# Designing a minibinder against the molybdopterin synthase catalytic subunit

The target is the molybdopterin synthase catalytic subunit from Actinomycetota.

Target sequence: MTEVLRATVSDQPLSVEEHAKLVENAAAGAVVTFSGVVRDHDHGRSVRELEYVGHPSAGDVVAEVVSDVLAKFTGVRAVAVSHRVGELAIGDVALAVAVSAEHRAEAFAMCSELVDEVKRRLPVWKRQVFADGTDEWVNCP

Starting binder: HREERLRREVQEFRDEVVEYVREWVSSDADIEVDVYVSEFPSPDGRLAFVLEVELYYDDDDDDGDDFGYKKFVVIYLPDDLDQ

Predicted complex (target, then binder):
Amino acid sequence: MTEVLRATVSDQPLSVEEHAKLVENAAAGAVVTFSGVVRDHDHGRSVRELEYVGHPSAGDVVAEVVSDVLAKFTGVRAVAVSHRVGELAIGDVALAVAVSAEHRAEAFAMCSELVDEVKRRLPVWKRQVFADGTDEWVNCP
Amino acid sequence: HREERLRREVQEFRDEVVEYVREWVSSDADIEVDVYVSEFPSPDGRLAFVLEVELYYDDDDDDGDDFGYKKFVVIYLPDDLDQ
Repeated sequence: MTEVLRATVSDQPLSVEEHAKLVENAAAGAVVTFSGVVRDHDHGRSVRELEYVGHPSAGDVVAEVVSDVLAKFTGVRAVAVSHRVGELAIGDVALAVAVSAEHRAEAFAMCSELVDEVKRRLPVWKRQVFADGTDEWVNCP
Repeated sequence: HREERLRREVQEFRDEVVEYVREWVSSDADIEVDVYVSEFPSPDGRLAFVLEVELYYDDDDDDGDDFGYKKFVVIYLPDDLDQ
């Protein structure tokens, strides 16, 4: 039985290490984590900070995505997924995923598909604040 | 000697992970894949190998990605590490 330890949207800083610990499992031969990290520039402009804004349904969508993806895999033991919203600094984690599975191929395949499906389905968009104080909205659903 | 054998095994695994990441991305234009390997005792006493895979994207590529860069961490727990 696969355990979903976390499937949420959070306005608190994310720790990929915490997600990895949540999915520890005695039957697992591998743990795969993914982090999507805020970079220090976009299109040649220095980014000072970034904000993610999510539709109120975003948490339900994350849970639904995890459920849908889990149905495609066997041998997965535990899963944890969080997407950050609110204001982020450069180097902060915007998306954290951890998957433990009996074998490394299953862990990697599920982790990568979760990342793809979260990005495709999650109703969030990004607002970037640049070093000169101007801002820009990108990736609106 | 044991550590050298395990490093060789992890290097072969490293190549496998790089290939998998390249297939997942489906593009190698302006994408740089770096792999770092470290080892440490795991909480359950087995020696773990941690492969950190970082993917860097060019600023001028608009691939619709929300993230500045992507990082996978693979924790591999070989069964026969002990004496």

All structures here are computed, and every statement about binding is a prediction drawn from them, not a measurement.

## Trial 1: F67->I + F72->K

Together, F67->I + F72->K are predicted to diminish binding sharply. In the starting binder, loop residue F67 lies against target F34, G36, A94, L95 and K119, while F72, on strand 3, meets target F34, F108 and C111. The variant cannot be placed reliably on the target. Shrinking one ring to a branched chain and putting a charge in place of the other could each spoil this largely nonpolar packing. The starting design remains the template, the running best on which each trial is built.

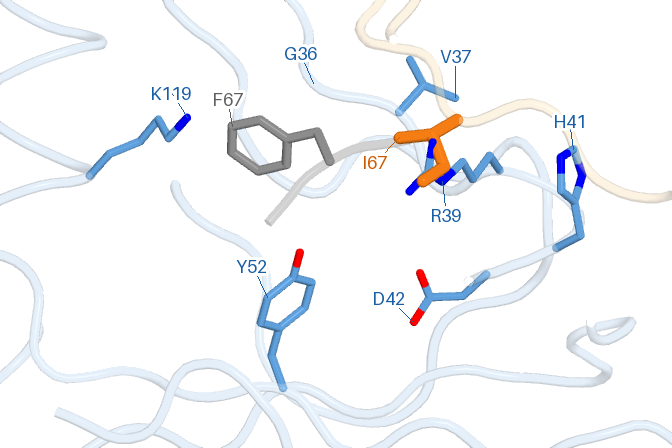
F67->I laid onto the earlier pose near target G36, V37 and K119, with the old side chain gray, the new one orange and target residues blue. These views use one predicted model apiece and draw its polar contacts as dashes; a bond that most other predictions lack is treated as absent in the text.

## Trial 2: W24->Q

The single swap W24->Q is predicted to diminish binding greatly. From helix 1, the binder's W24 covers target S112, V115 and D116, hydrogen bonding to D116 and to the backbone of S112. With glutamine, no convincing bound arrangement emerges. Glutamine can still donate hydrogen bonds, so the broad, rigid indole is probably what is missed. The template keeps W24.

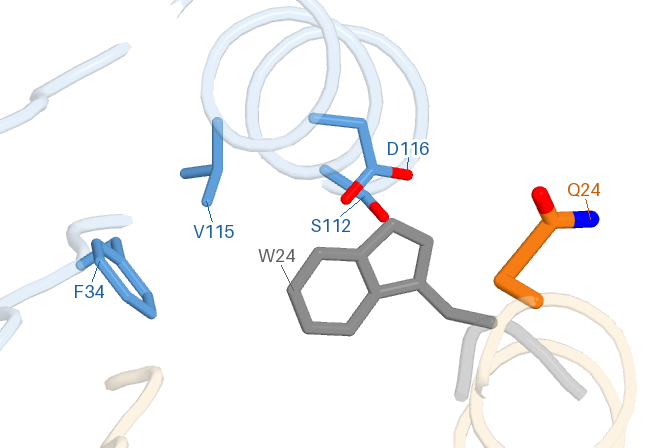
W24->Q beside target S112, V115 and D116.

## Trial 3: I75->P

I75->P is also predicted to diminish binding by a wide margin, and is dropped. The binder's strand 3 pairs with a target strand, and I75 contributes both a backbone hydrogen bond and side-chain packing with target V31. The proline variant has no dependable placement. Proline lacks an amide hydrogen and restricts the backbone, which likely disrupts the pairing.

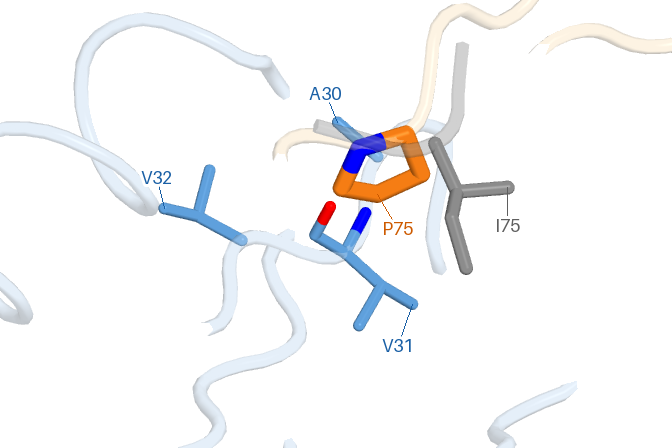
I75->P laid onto the earlier pose, next to target A30, V31 and V32.

## Trial 4: D66->E

Predicted binding is essentially unchanged by D66->E. The binder's loop residue D66 uses its backbone to hydrogen bond with target Y52 and K126, rests against Y52, and also bonds to target N139. Glutamate simply leans on target K126. Losing those hydrogen bonds at no clear cost suggests that they add little, perhaps because water serves about as well. The template stays as it is.

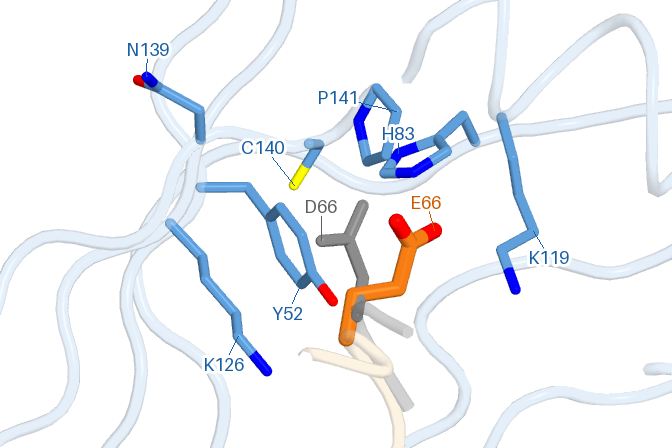
D66->E among target Y52, K126 and N139.

## Trial 5: D59->K + D65->Q

The loop swaps D59->K + D65->Q are predicted to diminish binding. In the template, D59 forms a salt bridge with target R39 and a hydrogen bond with target H41, while D65 pairs with target K119. The new lysine finds no lasting partner, the glutamine only grazes target K126, and binder D66 loses its bond to target N139. Removing acids that face basic residues is a plausible cause, though the cost cannot be divided between the swaps. Neither is kept.

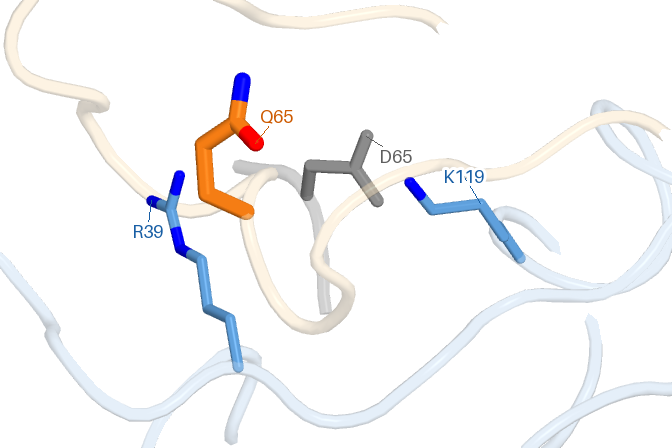
D65->Q with target R39 and K119.

## Trial 6: F72->Y

F72->Y is predicted to diminish binding severely. Phenylalanine at this binder position nestles among target F34, F108 and C111, yet adding one hydroxyl leaves the binder without a trustworthy docked position. The likely problem is a polar group entering a snug, greasy site that cannot repay its loss of water. F72 stays in the template.

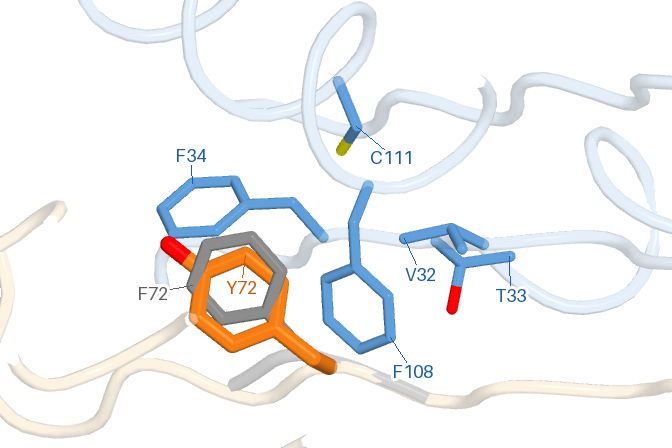
F72->Y against target F34, F108 and C111.

## Trial 7: V50->T

On binder strand 2, V50->T is predicted to diminish binding and is set aside. Neither valine nor threonine makes sustained contact with the target, and the variant even gains a salt bridge from binder D80 to target R104. The contacts do not explain the result; an effect on the binder's own fold is one possibility.

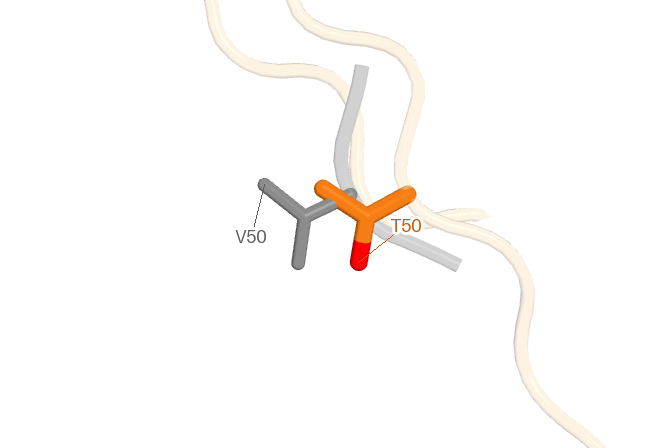
V50->T, with no target residue near enough to draw.

## Trial 8: L51->V + L77->Y

The pair L51->V + L77->Y is predicted to boost binding substantially. On binder strand 3, L77 only brushes target A28 and G29, whereas Y77 lies against G29 and makes a backbone hydrogen bond with it, extending the strand pairing. Binder position 51, on strand 2, has no persistent target contact before or after. Elsewhere, binder F72 gains contact with target S112, and binder D66 loses its bond to target N139.

The longer pairing is an attractive explanation, but neither swap is tested alone. Both go into the new template.

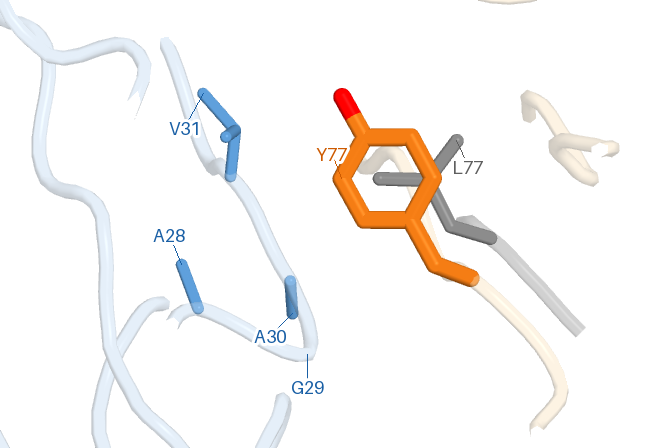
L77->Y alongside target A28, G29, A30 and V31.

## Trial 9: K70->E

Reversing a charge on strand 3 with K70->E is predicted to boost binding. The binder's K70 packs against target F34 but sits close to another positive charge, target K119. Glutamate preserves the packing and forms a salt bridge with that lysine, apparently turning a repulsion into an attraction. E70 joins V51 and Y77 in the template.

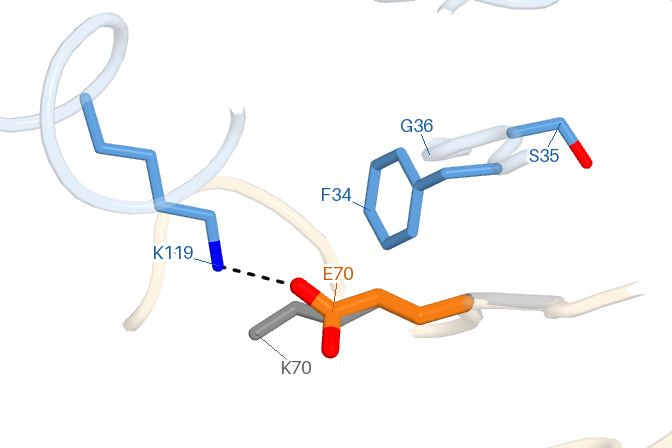
K70->E near target F34 and K119.

## Trial 10: D62->P + Y76->D

D62->P + Y76->D leaves predicted binding about level. Binder loop position 62 has no regular target partner in either form. On strand 3, D76 retains the tyrosine's contact with target R104 and adds a salt bridge. Meanwhile, binder D59 gains a salt bridge to target R39, while binder D65 gives up target K119, bonds through its backbone to target K126 and approaches the like-charged target D42. These gains and losses may cancel, and neither swap is adopted.

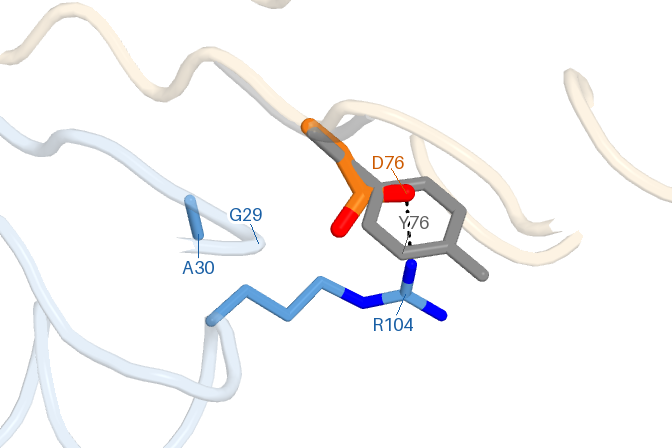
Y76->D with target G29, A30 and R104.

## Trial 11: V74->S + I75->K

The adjacent swaps V74->S + I75->K are predicted to diminish binding steeply. Binder V74 packs against target V32, but serine only skims target V31, V32 and F108. Binder K75 keeps the backbone bond to target V31 while losing isoleucine's packing there. Among other shifts, binder W24 loses its hydrogen bond to target S112, and binder F72 its contact with that residue. Strand pairing here seems to need nonpolar side chains behind it, though either swap could dominate. Both are discarded.

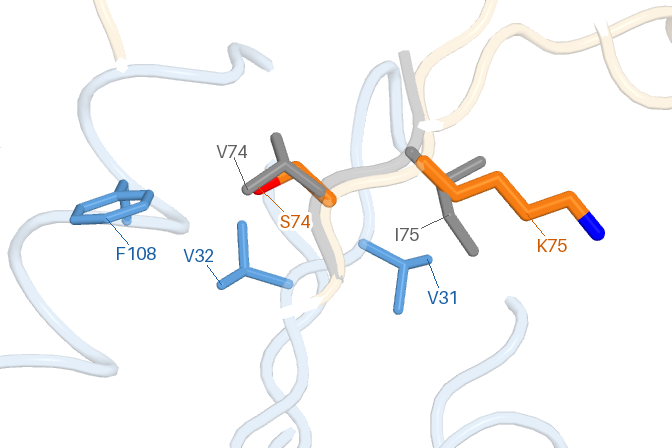
V74->S + I75->K facing target V31, V32 and F108.

## Trial 12: V73->N

With V73->N, predicted binding holds steady. This position on binder strand 3 hydrogen bonds to target T33 through the backbone, which asparagine does as well as valine. Binder D59 loses contact with target H43 without evident cost. The side chain at binder position 73 appears to matter little, and the template retains valine.

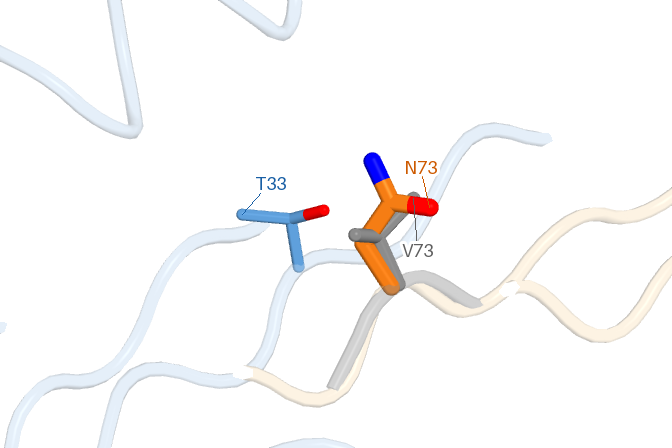
V73->N opposite target T33.

## Trial 13: D66->N + E70->L

In combination, D66->N + E70->L are predicted to diminish binding. Binder L70 still rests on target F34 but cannot form the salt bridge to target K119. Binder N66 now hydrogen bonds to that lysine, where D66 makes only glancing contacts nearby. Helix 1 contacts also change: binder E9 and E12 gain salt bridges to target R104, while binder Y20 and V21 lose some packing. The missing charge pair with target K119 fits trial 9 as a cause, although it is not isolated here. The template keeps both acids.

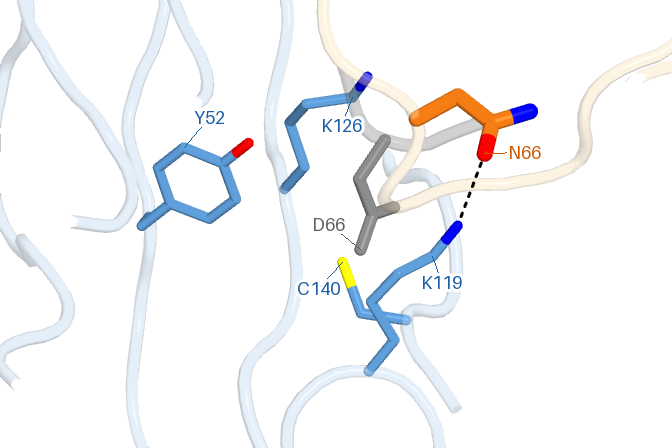
D66->N near target Y52, K119, K126 and C140.

## Trial 14: Y76->D

On its own, Y76->D is predicted to make no appreciable difference to binding. As in trial 10, the binder's aspartate maintains contact with target R104 and adds a salt bridge. That gain may merely offset the lost ring, or count for little because binder E16 already pairs with the same arginine. Y76 remains in the template.

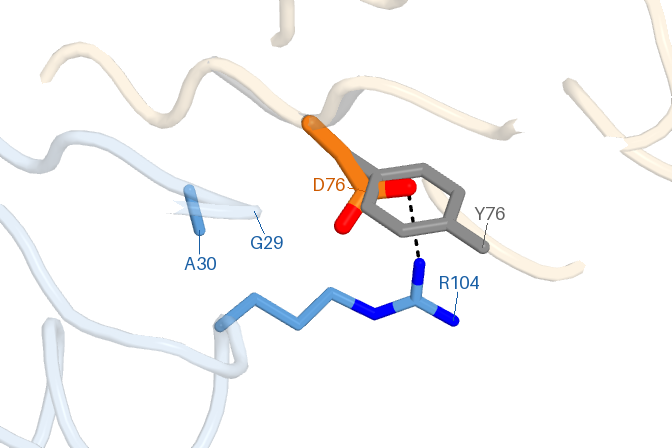
Y76->D beside target R104, G29 and A30.

## Trial 15: Y20->R + V73->I

Binding is predicted to stay much the same with Y20->R + V73->I. On binder helix 1, R20 lies against target A105 and F108 as tyrosine does, although its charge comes close to target R104. Binder I73 preserves the backbone bond to target T33. Arginine's long side chain may stand in adequately for the ring, but neither swap is carried forward.

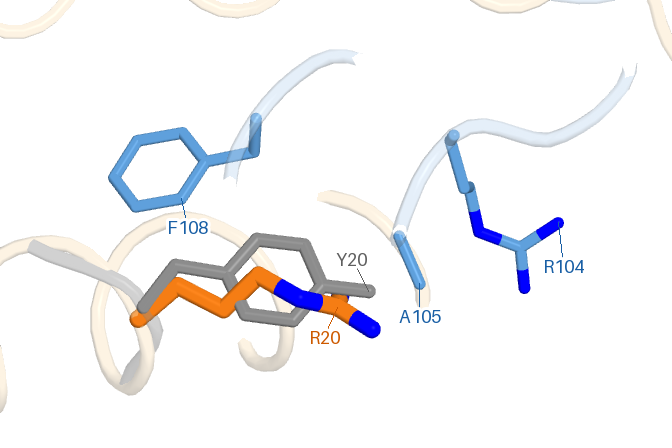
Y20->R with target R104, A105 and F108.

## Trial 16: F67->W + K71->Y

F67->W + K71->Y is predicted to diminish binding. Binder W67 keeps most of phenylalanine's packing, apart from target V37, and adds a backbone bond to target R39. Binder Y71 retains lysine's backbone bond to target S35 and reaches target V37. Between the swaps, however, binder G68 loses its backbone bond to V37, and binder Y69 shifts its packing from that valine to target R39. The added bulk may distort this end of the pairing, with either swap responsible. The template is unchanged.

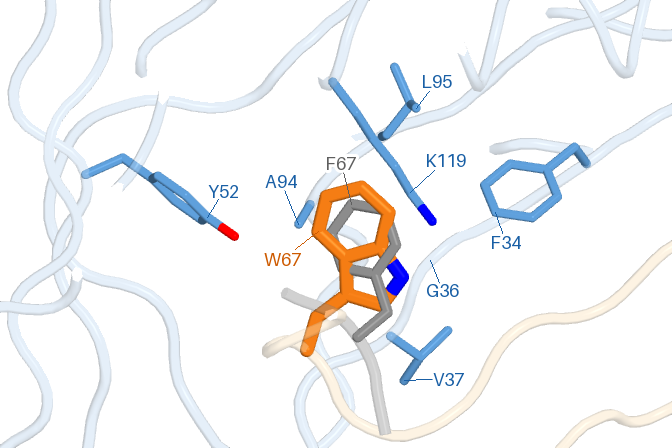
F67->W among target F34, G36, V37, A94, L95 and K119.

## Trial 17: W24->I

The helix 1 swap W24->I is predicted to diminish binding and is not kept. In the current template, W24 spans target F108, S112, V115 and D116. Isoleucine reaches only F108 and cannot make the indole's hydrogen bonds. Binder D65 also loses its salt bridge to target K119, and binder F72 its contact with target S112. Taken with trial 2, this suggests that the site favors a large flat surface and a hydrogen bond donor in the same side chain.

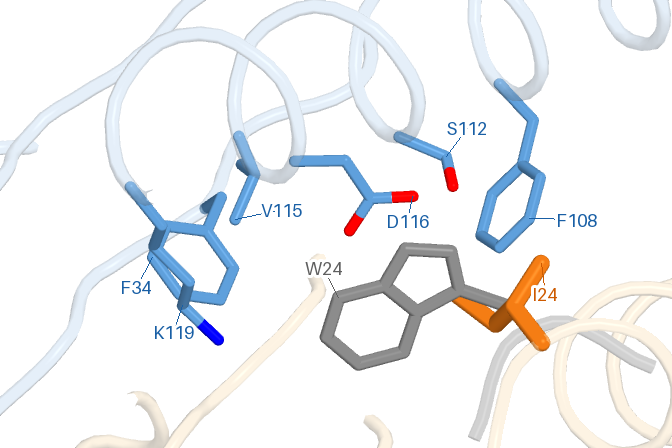
W24->I near target F108, S112, V115 and D116.

## Trial 18: F67->T + F72->W

Making F67->T + F72->W is predicted to diminish binding. Binder T67 touches target G36 and V37 and hydrogen bonds to the V37 backbone, but no longer reaches target F34, A94, L95 or K119. Binder W72 keeps the same neighbors as phenylalanine. The whole binder shifts, its Y20 leaving target A105 and F108 as its E9 and E12 pair with target R104. An underfilled site at one position, crowding at the other, or both could account for this. The template keeps both phenylalanines.

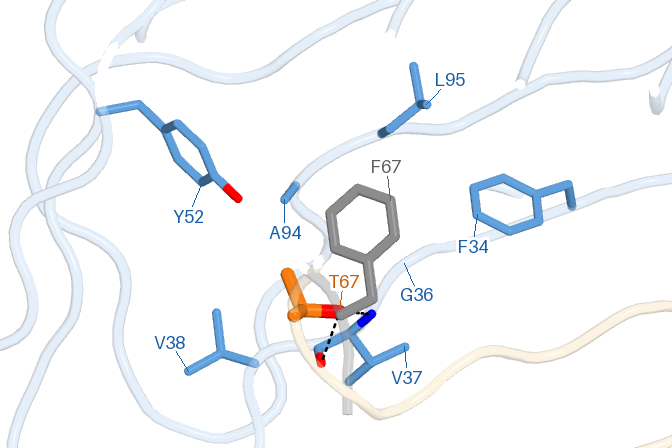
F67->T with target F34, G36, V37, A94 and L95.

## Trial 19: Y76->P

Y76->P is predicted to diminish binding drastically and is rejected. Binder Y76 lies against target R104, whereas proline makes only faint contact with target G29 and A30. New contacts elsewhere, including binder Y77 with target A28, do not compensate. Because aspartate is tolerated here, loss of the ring is unlikely to be the whole cause. Proline probably strains strand 3 as well as giving up the arginine contact.

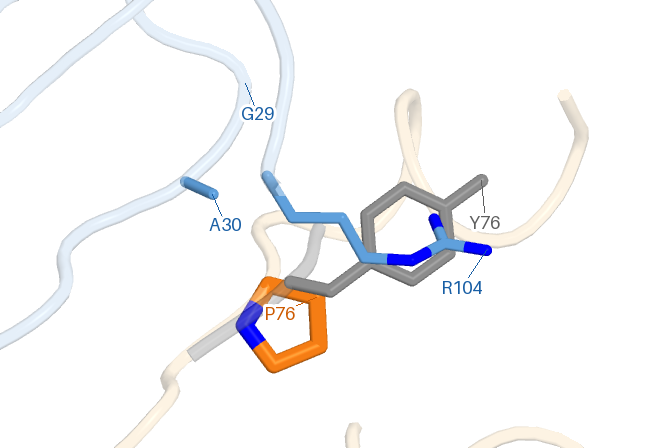
Y76->P next to target G29, A30 and R104.

## The final design and what the target wants

The best design overall is the template established in trial 9. It carries L51->V + K70->E + L77->Y, which together are predicted to boost binding greatly over the start, and its interface is modelled with confidence.

Final binder: HREERLRREVQEFRDEVVEYVREWVSSDADIEVDVYVSEFPSPDGRLAFVVEVELYYDDDDDDGDDFGYEKFVVIYYPDDLDQ

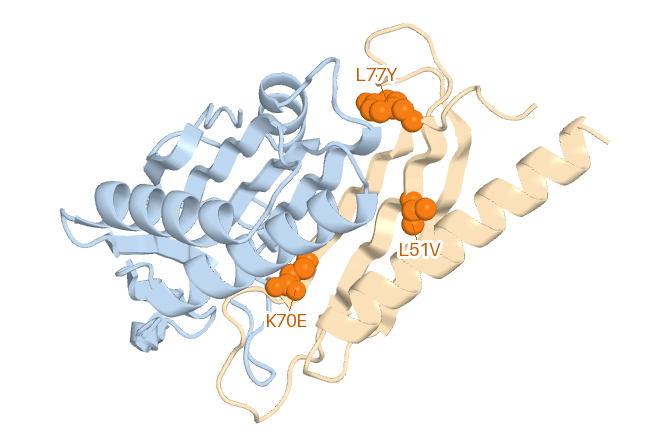
The whole final complex, with the target pale blue, the binder pale orange and side chains that differ from the start as orange spheres.

The predictions favor a binder strand that pairs along target G29 to V37, through the backbones of binder G68, Y69, K71, V73, I75 and Y77. They prefer keeping the nonpolar pair V74 and I75 against target V32 and V31, while binder position 73 accepts either polar or nonpolar side chains. Tyrosine at binder position 77 is favored in company with V51.

Aromatic side chains appear to anchor the interface. The models prefer phenylalanine at binder position 72, among target F34, F108 and C111, and tryptophan at 24, against target S112, V115 and D116. Phenylalanine also looks best at binder position 67, although it is only ever changed alongside another residue. Among charges, the predictions favor glutamate at binder position 70, facing target K119, and retaining the loop acids D59 and D65. An extra salt bridge to target R104 from binder position 76 brings no predicted benefit.

The changes to avoid, by these predictions, are proline within the pairing strand, a hydroxyl or charge at binder position 72, smaller replacements for binder W24, and a positive charge beside target K119. They also favor leaving binder V50 in place, even though it makes no lasting contact with the target.